Substitutions in a nanobody against Roseovarius dihydroxy-acid dehydratase

Target, dihydroxy-acid dehydratase from Roseovarius (possibly one domain of it): MSIWIFDQTTAWRIIRRAFFTLLILPLAACLEGVPGAGSGVSALSKVMFYGGDVTVAGPRGYCIDPQTVKRGQSGSFALLASCESLTGTAGVVVDPAVLTVSVLSRQAGVTQPDSAEMARALSPDKVLLGYDGDGISLVHVATGGRAVLPTGDPSYWRAGMVINDHLIGLAVYGPEGGVVANKAGRDLLMDLAEELRDQSPKRSFAPEAAAATAETASEDVTQPVSRARQSLDKLLDGLFPIKG

Starting nanobody, numbered sequentially along its chain: QVQLQESGGGLVQAGGSLRLSCAASGGTISSYNIGWFRQAPGKEREFVAASEVKRGFSYYADSVRGRFTISRDNAKNTVYLEMNSLKPEDTAVYYCAAARGDLDDLVEPENYDFWGQGTQVTVSS

Co-folded model of the target and the binder:
């Protein structure tokens, strides 16, 4: 099976529990340290996927929830939240957010879908704006964010990028009416993307496989910026395994 | 102060293509965020596309996404809007505008300091 199974209900239960714990922790920390504070409250600063081809790390103040890390042959996943919320200890103050990273297996010459392709695949969900540049494509989506963060804003951000021939999906979710669901979310998503670039090695792969892919792509001039709808849907399901 | 001049408008049949140009003088186009806006008769000026300096992004209004492409040619000090699959509802005066590189929101016309005179695009059915 090339597609990992990660249903919406399971993802929501994990995410909801993490956020609910975050809202309660400050009161518990004031009176007494929670016995077994390490029992479900821990954080990673980084995670390596695919032999270190891609290293996931959060922007300053955001850490990886080790309970969400999934490694698979066809795809890997990690969820990030504030380090303070995950560890229960004071740290760098950041906007509350949930960040997700999906990393697909290596595919020579792969490119991310552009913002128009992402918007088309998200129909009937409304895309407010799509952005393409700097090797990244991203969309601001008006609906669907509550599938991941039920108490959050319905709007959220998605991006696609490539590192070392691995197609990567990023998403950012924030509180209802908050800045992360809006303009600040784009900056946070870009900070996440740059952190992945900074932490991952620069690797070079055999050019003959890339040249063959490029030659085939250049000979198909009938559909220069589009993919078959079924192929696009499958690709995006792998990049964004949690709906929303 | 940078000055902007649009060109390339005209009459085209539905389904056709046009390329608009926004040539800059008195300043370097690569230092500015560039937006394309349009205004149909009796309507408010609306956002079409932008080319952002800070991160190199291009982005588009929903109504033109996948059909229009913004690009830069810094050597010619010019920004282009390639318009494909044109529809009668694309009929409007098209304006390019420039804003300094640290703006918060390029969708809002009030955030742009410098404007061209506009070029008419008419799409016949």

Every structure and binding effect described here was predicted by computation, not measured.

1. For Ser58→Arg, in the binder's CDR2 loop, the model expected binding to fall sharply. Ser58 had formed a backbone-to-backbone hydrogen bond with Asp132, on a target strand. The mutant could not be placed reliably on the target, so whether arginine's length or its charge was responsible remained unclear.

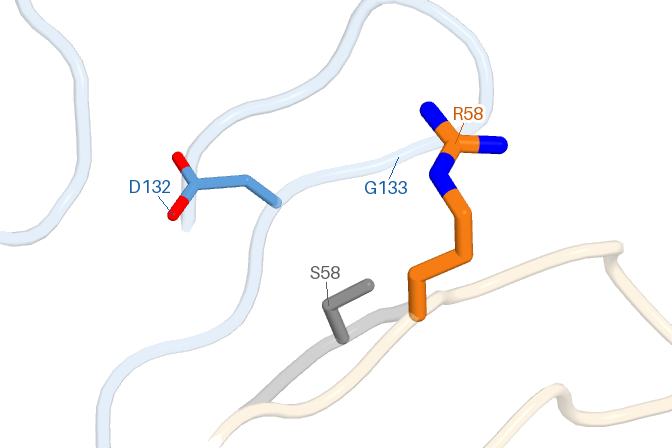
Ser58→Arg beside target Asp132 and Gly133, with the old side chain gray, the new one orange and target residues blue. In every panel, a dashed line is a polar contact in that particular model; a bond that most other predictions lack is treated as absent in the text.

2. The sequence containing Arg55→Lys, also in CDR2, was predicted to bind far more loosely. Arg55 had lain against target Met190 and formed a salt bridge with Asp191. Lysine kept the charge but gave no trustworthy complex, suggesting that positive charge alone was not enough here.

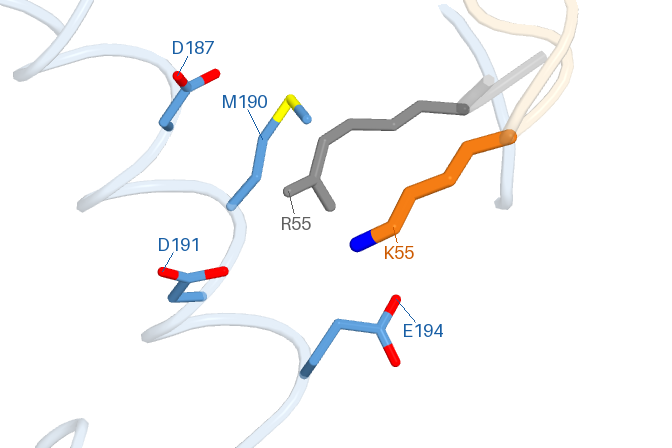
Arg55→Lys with target Asp187, Met190, Asp191 and Glu194.

3. The Tyr59→Arg mutant, again in CDR2, was modelled as a much weaker binder than the starting design. Tyr59 had rested on Leu129 and Tyr131 of the target strand. No dependable binding position emerged for the mutant, plausibly because a charged group suited that largely hydrophobic patch poorly.

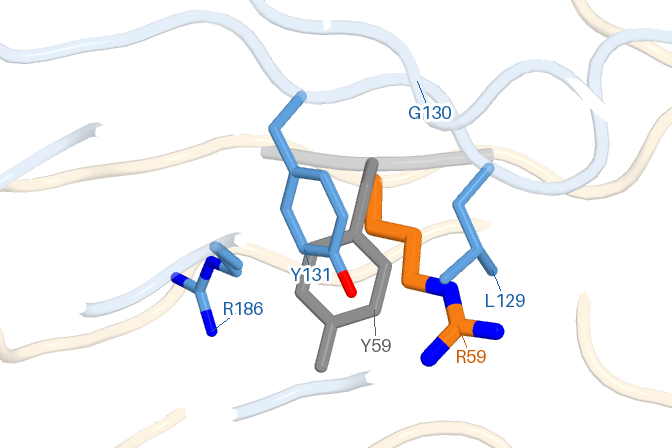
Tyr59→Arg with target Leu129, Gly130, Tyr131 and Arg186.

4. The model estimated that Tyr59→Thr boosted binding, and this mutant became the best design so far. Threonine still contacted target Leu129 and Tyr131. Meanwhile, binder Arg55 gave up its salt bridge with target Asp191 and gained both a salt bridge and a backbone hydrogen bond with Asp134. The smaller side chain may have let CDR2 settle differently against the target.

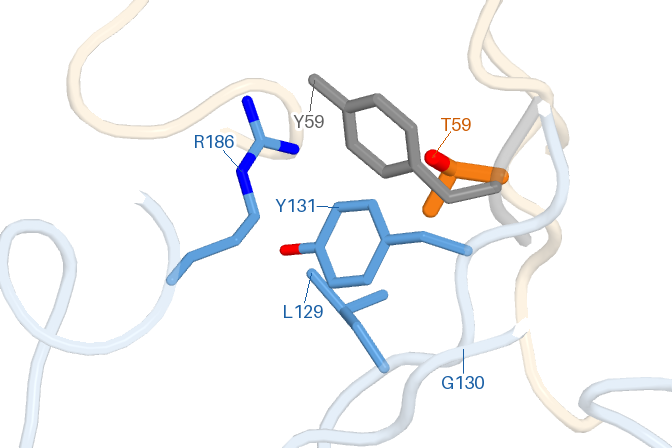
Tyr59→Thr with target Leu129, Gly130, Tyr131 and Arg186.

5. With Arg55→Ile, predicted affinity declined from the best design so far. In that design, Arg55 made the backbone bond to target Asp134, formed salt bridges with Asp134 and Glu194, and lay against Met190 and Glu194, though close to the like-charged Arg197. Isoleucine only grazed Asp134 and Arg186, and binder Phe57 lost contact with target Leu138. Losing both the backbone bond and the Met190 contact probably contributed.

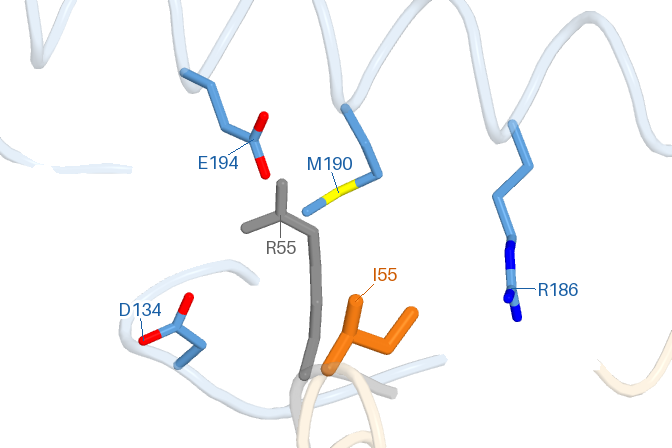
Arg55→Ile with target Asp134, Arg186, Met190 and Glu194.

6. For Thr59→Val, the model expected binding to hold, and threonine was retained. Valine, similar in shape but without a hydroxyl group, met the same target residues, Leu129 and Tyr131. A compact, uncharged side chain therefore seemed to matter more here than hydrogen bonding.

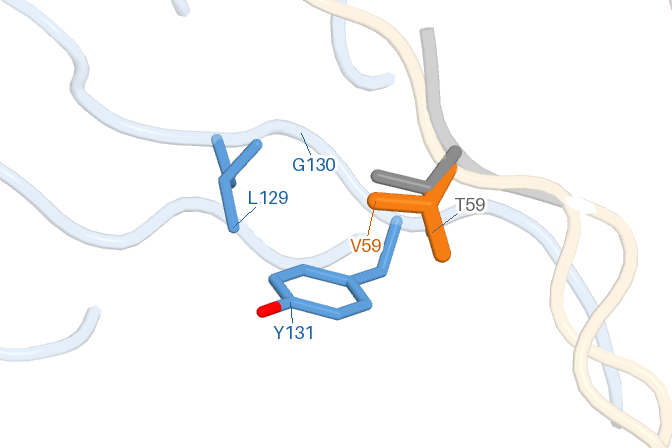
Thr59→Val with target Leu129, Gly130 and Tyr131.

7. The sequence containing Phe57→Tyr, in CDR2, was predicted to bind much less tightly. Phe57 had nestled between the target's strand and helix, touching Tyr131, Asp132, Gly133, Leu138, Arg186 and Met190. One added hydroxyl left the model unable to settle on a complex. The pocket may have lacked either room or a hydrogen-bonding partner for it.

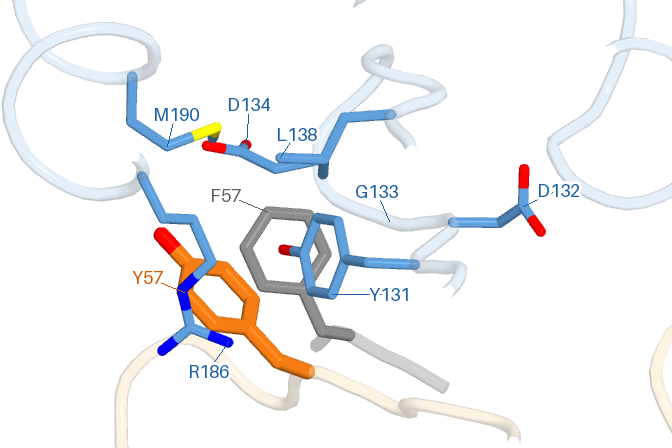
Phe57→Tyr among target Tyr131, Asp132, Gly133, Asp134, Leu138, Arg186 and Met190.

8. The Leu103→Ile mutant, in the binder's CDR3 loop, was about equal to the best design so far in predicted binding and was not kept. Both isomers only brushed target Lys183, so moving the side chain's branch point probably had little contact to alter.

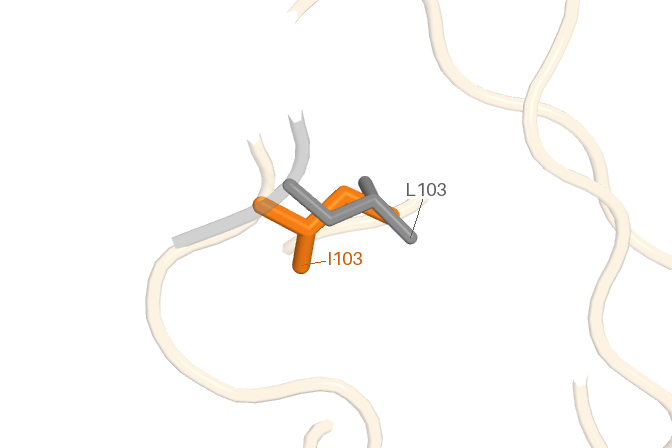
Leu103→Ile, with no target residue near enough to be drawn.

9. The model estimated that Asp102→Gln, also in CDR3, left binding essentially unchanged, so aspartate stayed. Asp102 had made marginal contact with target Lys183, and glutamine made equally marginal contact with Asp187. The negative charge appeared dispensable in this design.

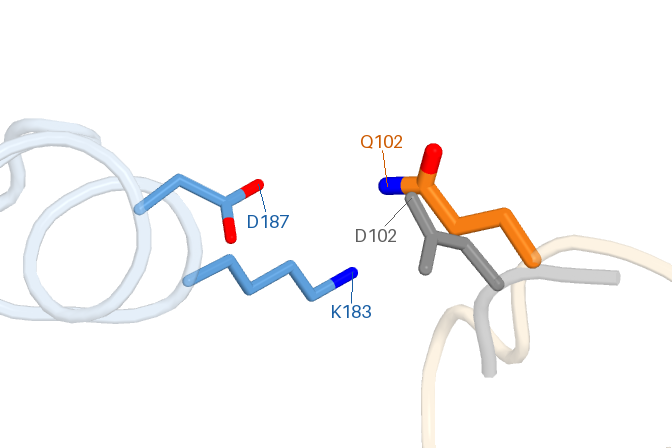
Asp102→Gln with target Lys183 and Asp187.

10. With Ser58→His, predicted affinity did not depart appreciably from the best design so far, which kept serine. Histidine preserved the hydrogen bond to target Asp132. Because that bond joined two backbones, it could apparently survive some side-chain changes, although arginine had been poorly tolerated in the starting design.

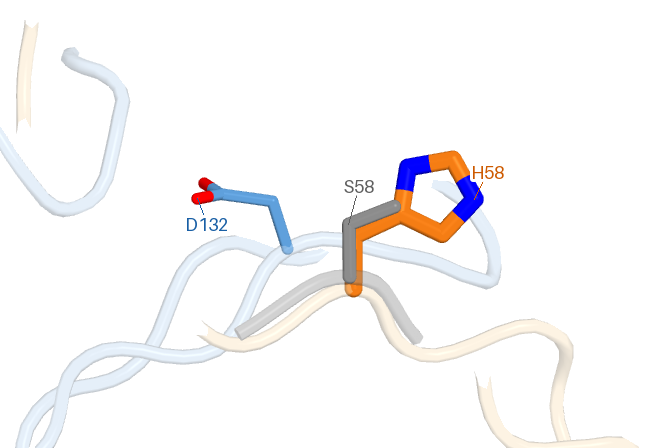
Ser58→His with target Asp132.

11. For Asp104→Asn, in CDR3, the model expected binding to stay about level, and the substitution was dropped. Acid and amide alike just skimmed target Lys183, suggesting that the nearby opposite charges had contributed little.

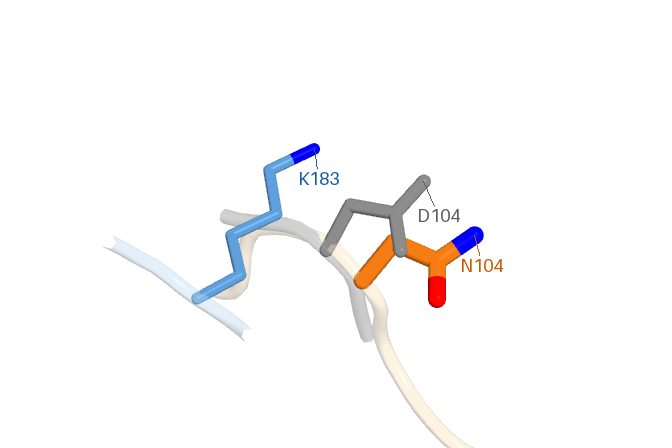
Asp104→Asn with target Lys183.

12. The sequence containing Arg55→Thr was computed to bind more loosely. Arginine's salt bridges, its backbone bond to target Asp134 and its Met190 contact gave way to faint contacts with Asp134 and Arg186. Binder Phe57 again lost target Leu138. The resemblance to isoleucine suggested that side chains branching next to the backbone fitted poorly, whether polar or not.

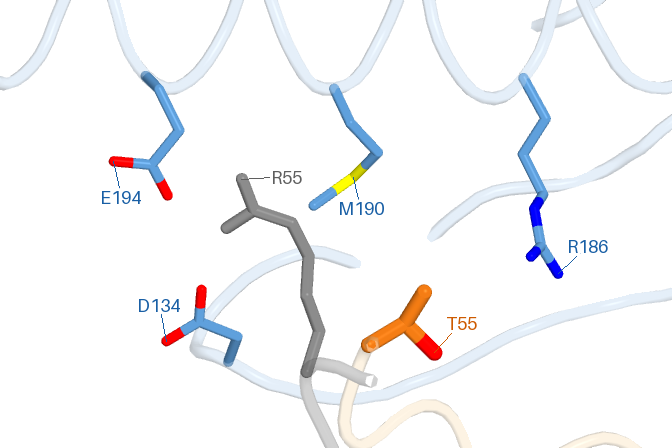
Arg55→Thr with target Asp134, Arg186, Met190 and Glu194.

13. The Gly56→Pro mutant, in CDR2, was modelled as binding about as well as the best design so far and was not adopted. Glycine had lightly touched target Asp132 and Gly133, and proline also brushed Asp134. Binder Arg55 lost its backbone bond to Asp134 but regained the Asp191 salt bridge, while Phe57 lost target Leu138. These changes may have offset one another.

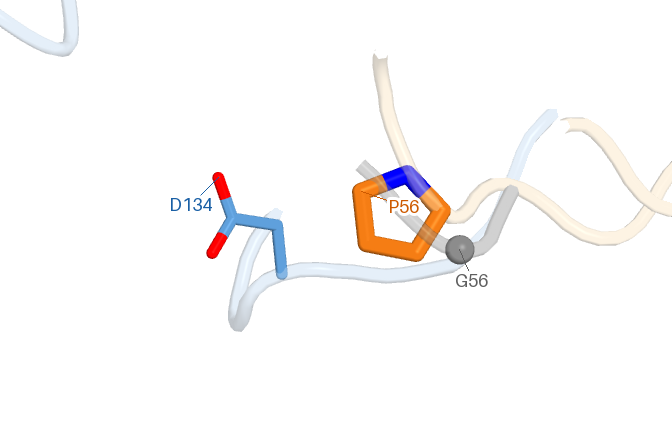
Gly56→Pro with target Asp134.

14. The model estimated that Arg55→Leu greatly diminished binding. Leucine still lay against target Met190 but lost the salt bridges and the backbone bond to Asp134. Hydrophobic contact alone thus seemed insufficient, though the contacts did not explain why leucine fared worse than isoleucine or threonine.

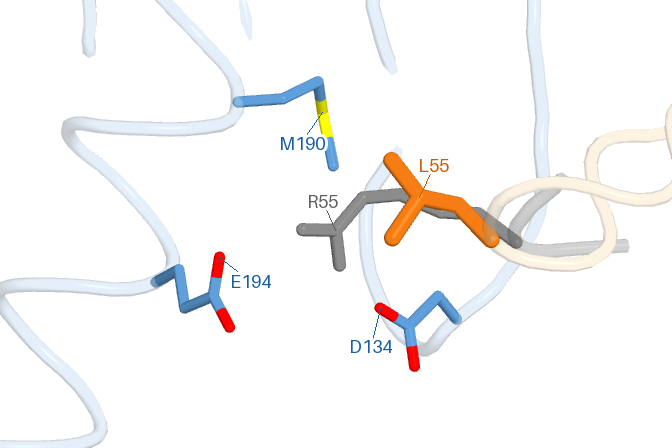
Arg55→Leu with target Asp134, Met190 and Glu194.

15. With Gly56→Gln, predicted affinity stayed close to that of the best design so far, and glycine remained. Glutamine made the same glancing contacts with target Asp132 and Gly133. Together with proline, it suggested that this position needed no special flexibility and offered a side chain little to grip.

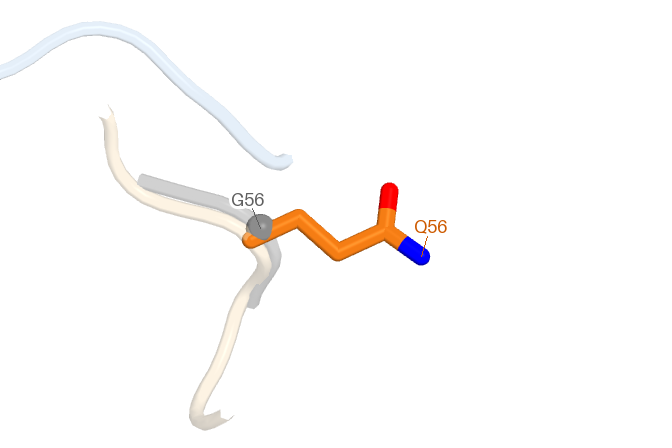
Gly56→Gln, with no target residue close enough to be shown.

16. For Arg55→His, the model expected binding to rise, and the substitution was kept. Histidine gave up the salt bridges with target Asp134 and Glu194 but retained both the Asp134 backbone bond and the Met190 contact, a combination that isoleucine, threonine and leucine had lacked. It also removed a positive charge from beside target Arg197, which may have relieved repulsion.

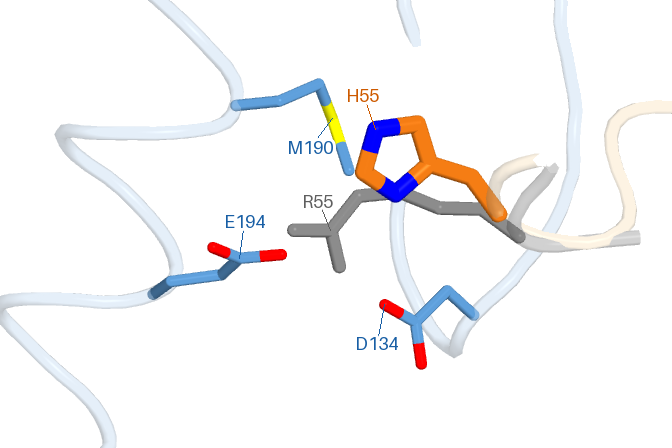
Arg55→His with target Asp134, Met190 and Glu194.

The best design overall carried Arg55→His/Tyr59→Thr. It was predicted to bind far better than the starting nanobody, with moderate confidence in the modelled interface.

Final sequence: QVQLQESGGGLVQAGGSLRLSCAASGGTISSYNIGWFRQAPGKEREFVAASEVKHGFSTYADSVRGRFTISRDNAKNTVYLEMNSLKPEDTAVYYCAAARGDLDDLVEPENYDFWGQGTQVTVSS

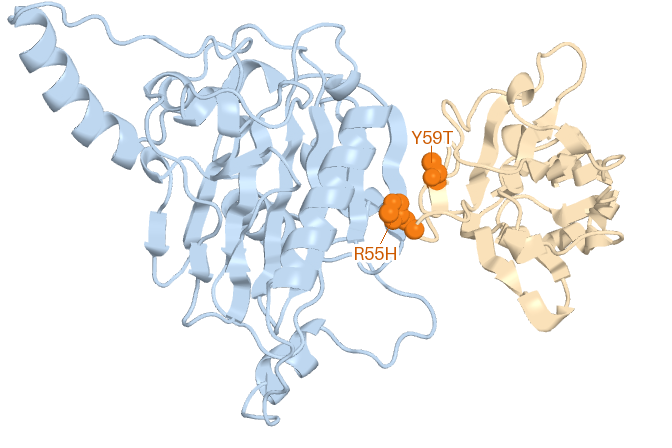
The whole final complex, with the target pale blue, the binder pale orange and the side chains that differ from the start as orange spheres.

The predictions favored a binder whose CDR2 lay along the target strand from Leu129 to Gly133 and reached the helix bearing Arg186 and Met190. Binder Phe57 sat between the two, and even tyrosine was strongly disfavored there. Position 55 did best with histidine, which touched Met190 while its backbone bonded to Asp134. Arginine came next, whereas lysine, leucine, isoleucine and threonine all lowered predicted binding. Position 59 favored a small, uncharged side chain, threonine or valine, against Leu129 and Tyr131. Position 58 paired its backbone with Asp132 and accepted serine or histidine. The predictions argued against arginine at either 58 or 59.

Binder position 56 and CDR3 positions 102 to 104 tolerated the substitutions tried without predicted gain, although in the final complex Asp102 formed a salt bridge with target Lys183 while lying near the like-charged Asp187. Binder Glu52 formed a salt bridge with target Arg186, Val107 contacted Leu129, and framework Arg65 contacted Ala116. These last three binder positions were never varied, so their preferences remained unknown.